# A minibinder against Lentisphaerota glycogen synthase

The surface that this binder covered on glycogen synthase from Lentisphaerota was mostly helical, with exposed tryptophans and leucines lying among arginines. The binder, a 68-residue miniprotein, faced it with a helix and three strands. All structures and binding outcomes described here came from computational prediction, and none was measured in an experiment.

Target sequence: MSCESPAIAFDASVVQPPFTGVQNAVREQAAALLELWRPGEAAIITGDDGLARLAAERQAPVFACPPFKAGRTLRIAWQQLCLPRLLRQRRISALHAGAYTAPWRCPVPYLLNVHDVIAIDHPRLCSWRNAAHIRLLLPHSIKNAAVNLVSTHHGADRLRALWGIPSARIVVSPLGVDSERFSAPSSWPAFLPFSEGEPYWLFVGNLEPKKGIDILLDAFARQPGTPAARLVIAGRAAWKCGAVVDRIRNWMPSNQVVWLGSVAAEVLPALYQHAVAFVFPSLCEGFGLPVLEAMAAGTVVIHSDHPAVAEAAGGAGVSAPVGDADALATAMRQVMASPSRQSELREQGQAHARQYTWRRWAETALPLLRQTAARGG

Starting binder sequence: QTLRELKKIVREFFENFKKELKERGIEMAYSIGTFRLEGELYILVIFHVIDEDGKKHVEIFFLEVLPD

Each variant was made from the reference, meaning the best design so far, and compared with it. The starting binder was the first reference.

## The binder's C-terminal end, beside target Trp104 and Arg105

Val65Gln lowered predicted affinity and was not kept. This binder loop residue only grazed target Arg105, whether as valine or as the longer, polar glutamine, so the contacts did not explain the fall.

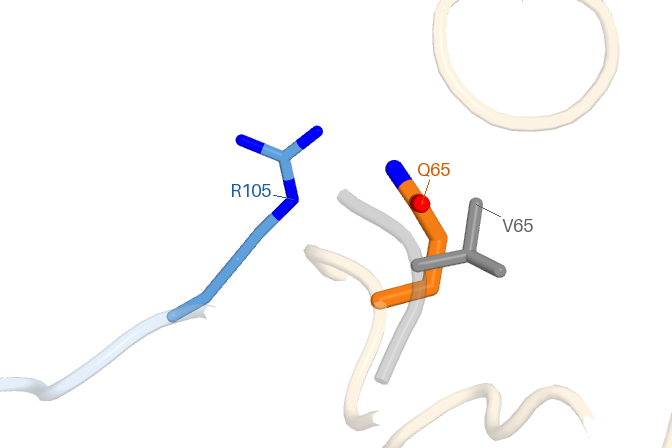
Val65Gln beside target Arg105, with the old side chain in gray, the new one in orange and the target in blue. Each close-up shows one of several predicted models, with close polar atoms joined by dashes; the text counts only contacts that most of the models share.

With Leu63Tyr, predicted affinity fell sharply, and the reference stood. The leucine, on the binder's third strand, had rested against target Trp104, whereas the variant could not be placed reliably on the target. Tyrosine is larger and ends in a polar hydroxyl, so it may not have fitted a space that suited leucine.

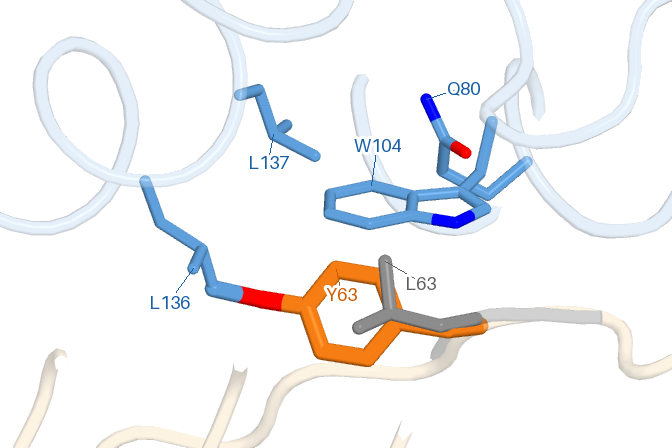
Leu63Tyr with target Gln80, Trp104, Leu136 and Leu137.

Glu64Trp reduced predicted affinity and was set aside. The glutamate, next along the strand, had formed salt bridges with target Arg88 and Arg105. Tryptophan still lay against Arg105 but could not pair with its charge. Farther away, binder Phe14 lost contact with target Leu136, and binder Ile26 with target Trp128, suggesting that the bulky ring disturbed the wider fit.

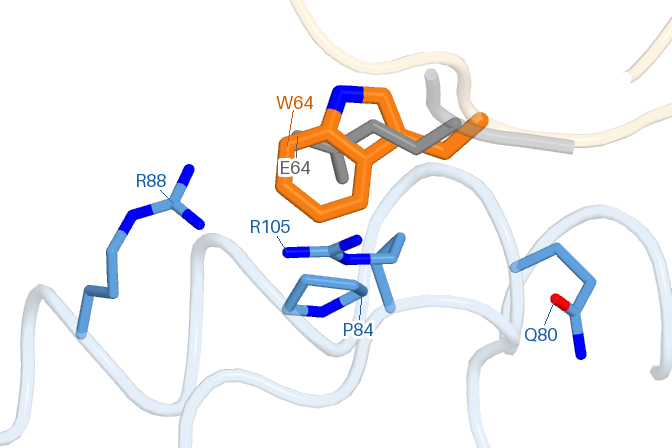
Glu64Trp with target Gln80, Pro84, Arg88 and Arg105.

## The target helix carrying Leu81 and Arg85

Glu38Asn left predicted affinity about level, so the glutamate stayed. In this binder loop, a salt bridge to target Arg85 gave way to simple packing against the same arginine. The charge pair apparently added little, as is common where water competes for both partners.

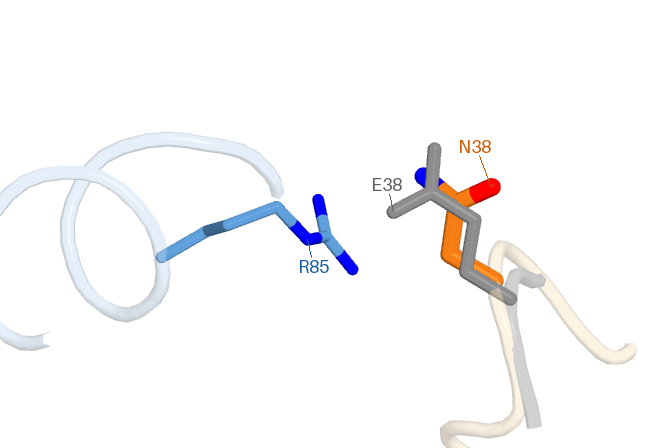
Glu38Asn beside target Arg85.

Phe62Ile raised predicted affinity and became the reference. On the binder's third strand, phenylalanine had touched target Ala77 and Leu81, while isoleucine kept only Leu81. Binder Leu37 now reached that leucine too, and binder Glu59 settled against target Thr73, although binder Phe14 left target Leu136. A smaller, beta-branched side chain suits a strand and may have let its neighbours sit closer.

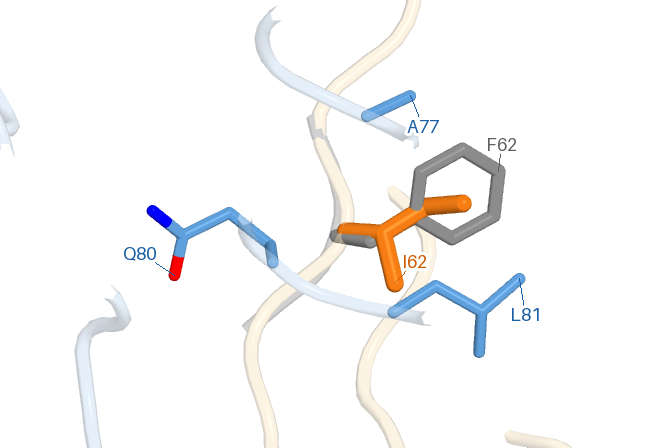
Phe62Ile with target Ala77, Gln80 and Leu81.

## The ends of the binder's helix

Predicted affinity rose with Leu6Thr, and this edit was carried forward. Leucine, early in the binder's helix, had leaned on target Trp104, and threonine preserved that contact while adding a hydrogen bond. Binder Gln1, Ile9 and Phe61 also gained packing against target His140, Trp104 and Leu137, respectively. The benefit could have come from the new bond, the smaller side chain or both.

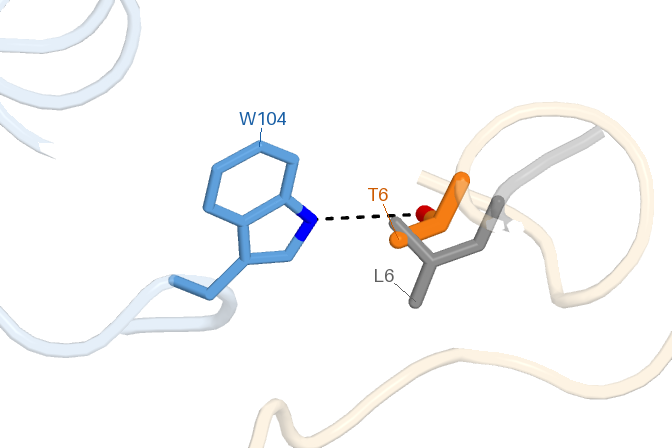
Leu6Thr beside target Trp104.

Arg24Glu made little difference to predicted affinity and was not adopted. At the helix's far end, the arginine had donated a hydrogen bond to the backbone of target Cys126 while lying against the similarly charged target Arg124. Glutamate removed the repulsion, but it also lost the bond and scarcely reached Arg124, so the effects may have cancelled.

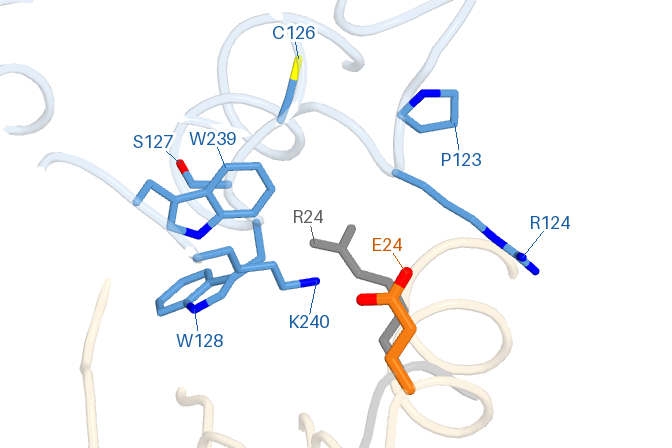
Arg24Glu with nearby target residues, including Pro123, Arg124, Cys126 and Trp128.

## The face of the binder's sheet

After Tyr42Gln, predicted affinity was much the same, and the reference was retained. Both side chains reached from the binder's second strand to target Leu81, and in the variant binder Leu37 regained a contact with Leu81 that had lapsed with Leu6Thr. The aromatic ring therefore seemed dispensable.

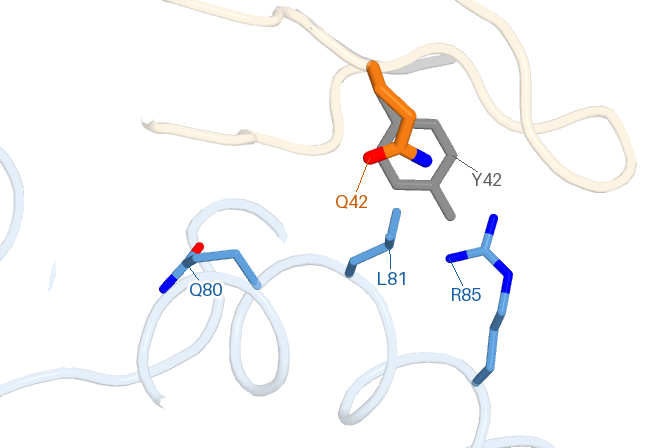
Tyr42Gln with target Gln80, Leu81 and Arg85.

Glu52Gln + Phe61Asp + Glu64Arg brought a steep fall in predicted affinity and was discarded. No dependable model of the complex emerged, leaving only the old contacts as a guide. Binder Glu52, in a loop, had merely brushed target Lys240. Binder Phe61 had nestled among target Ala132, His133, Leu136 and Leu137, a largely nonpolar patch where aspartate would be costly to bury. Arginine at binder position 64 would face the like charges of target Arg88 and Arg105. Either of these last edits was a plausible cause, but neither was tested alone.

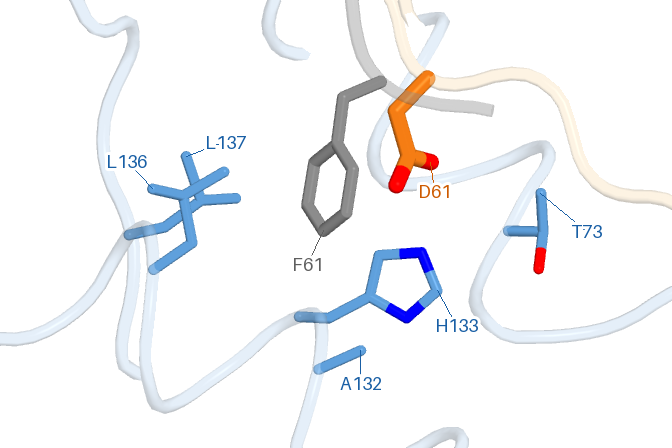
Phe61Asp, with the variant laid onto the earlier design's pose, among target Thr73, Ala132, His133, Leu136 and Leu137.

Glu64Asn held predicted affinity roughly steady and did not replace the reference. Asparagine gave up the salt bridges to target Arg88 and Arg105 but stayed against Arg105 and hydrogen-bonded to it. A negative charge thus appeared optional here, and the earlier fall with tryptophan more likely reflected bulk or the lack of a polar contact.

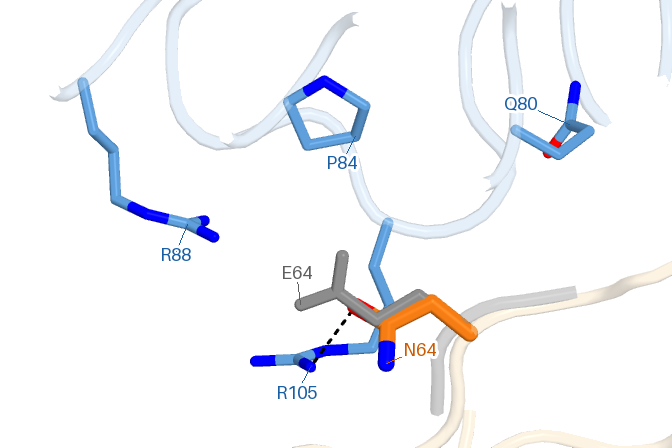
Glu64Asn with target Gln80, Pro84, Arg88 and Arg105.

## The target helix from Trp128 to Leu136, and the binder's tail

Ile9Phe + Phe13Ile + Leu66Glu produced no clear shift in predicted affinity, and the reference remained. In the binder's helix, Phe9 kept the contact with target Trp104 and extended to Leu136, while Ile13 kept target Arg135 but lost Ala132 and Leu136. In the tail, binder Glu66 added a salt bridge to target Arg105. The new ring may have compensated for the one removed, though the separate effects were unknown.

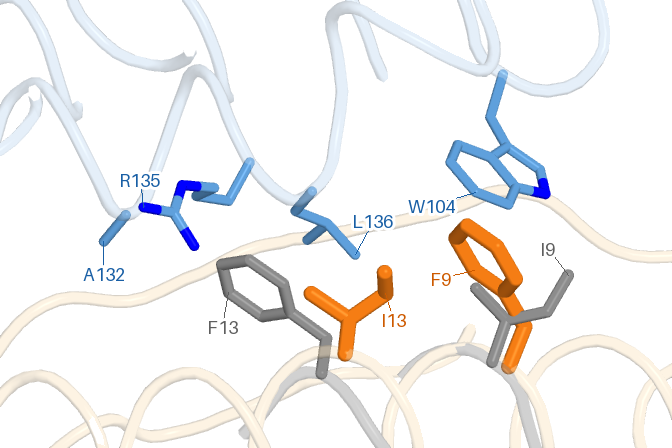
Ile9Phe + Phe13Ile with target Trp104, Ala132, Arg135 and Leu136.

With Arg24Gln + Phe47Met + Leu66Glu, predicted affinity rose, and all three edits entered the reference. Neutral binder Gln24 removed the repulsion with target Arg124 but lost the backbone bond to target Cys126. On the second strand, binder Phe47 had touched target Ala132, whereas the flexible methionine met target Trp128, as binder Leu21 now did too. Binder Glu66 lay against target Arg105 like the leucine before it, this time without a salt bridge. Better packing around Trp128 was one possible explanation, but no single edit could be credited.

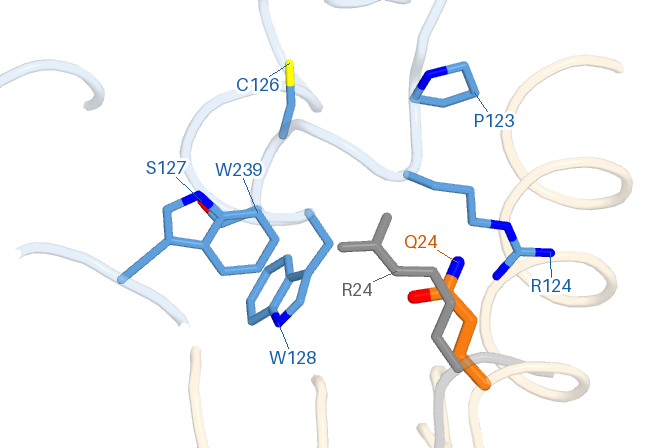
Arg24Gln with nearby target residues, including Pro123, Arg124, Cys126 and Trp128.

His57Trp left predicted affinity essentially unchanged and was not taken up. Histidine on the binder's third strand already contacted target Trp128, and tryptophan extended the contact to Arg129. Covering more surface here brought no evident benefit.

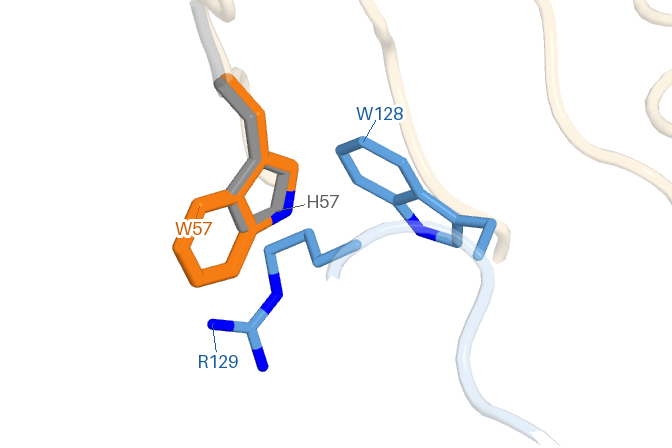
His57Trp with target Trp128 and Arg129.

Val65Asp caused predicted affinity to fall, so valine stayed. Valine had skimmed target Arg105, and aspartate made only glancing contact with it and Trp104. Elsewhere, binder Gln1 parted from target His140, and binder Glu40 lost a salt bridge to target Arg88. Since glutamine had also done worse here, valine may have helped to shape the binder's tail, a role its direct contacts would not reveal.

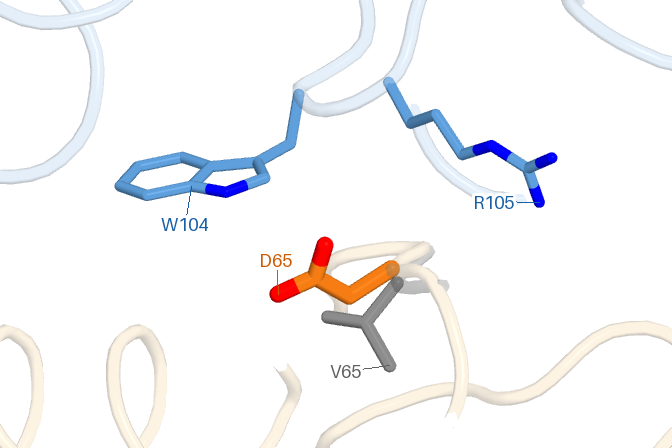
Val65Asp with target Trp104 and Arg105.

## The interface as a whole

The best design carried Leu6Thr + Arg24Gln + Phe47Met + Phe62Ile + Leu66Glu. Its predicted affinity was far above that of the start, and its interface was modelled with confidence.

Final binder sequence: QTLRETKKIVREFFENFKKELKEQGIEMAYSIGTFRLEGELYILVIMHVIDEDGKKHVEIFILEVEPD

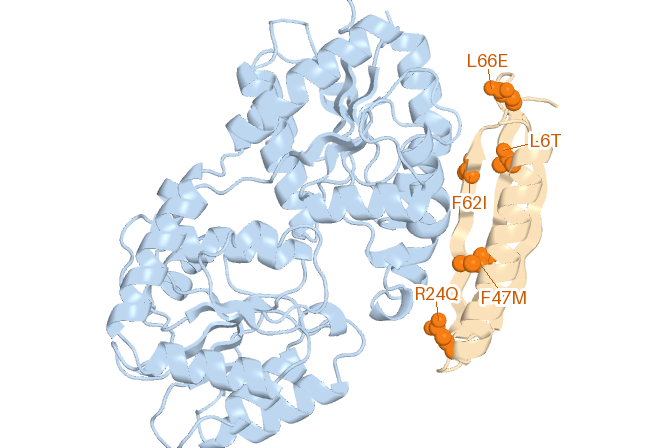
The whole final complex, with the target in pale blue, the binder in pale orange and side chains that differ from the start as orange spheres.

The predictions favored a nonpolar centre with closely fitted side chains. On the binder's third strand, that meant aromatic Phe61 against target Ala132, His133 and Leu136, compact Ile62 against target Leu81, and aliphatic Leu63 against target Trp104. A small hydrogen-bonding residue at binder position 6 also suited Trp104, while the helix's phenylalanines covered target Arg135 and Leu136.

Toward the edges, the predictions favored glutamate or asparagine at binder position 64, facing the target's arginines, and the combination of neutral Gln24, flexible Met47 and acidic Glu66. Binder positions 38, 42 and 57 tolerated the alternatives tried. The changes to avoid were a bulky ring at position 63 or 64, a polar replacement for Val65, and the combination that put aspartate into the nonpolar centre and arginine opposite the target's positive charges.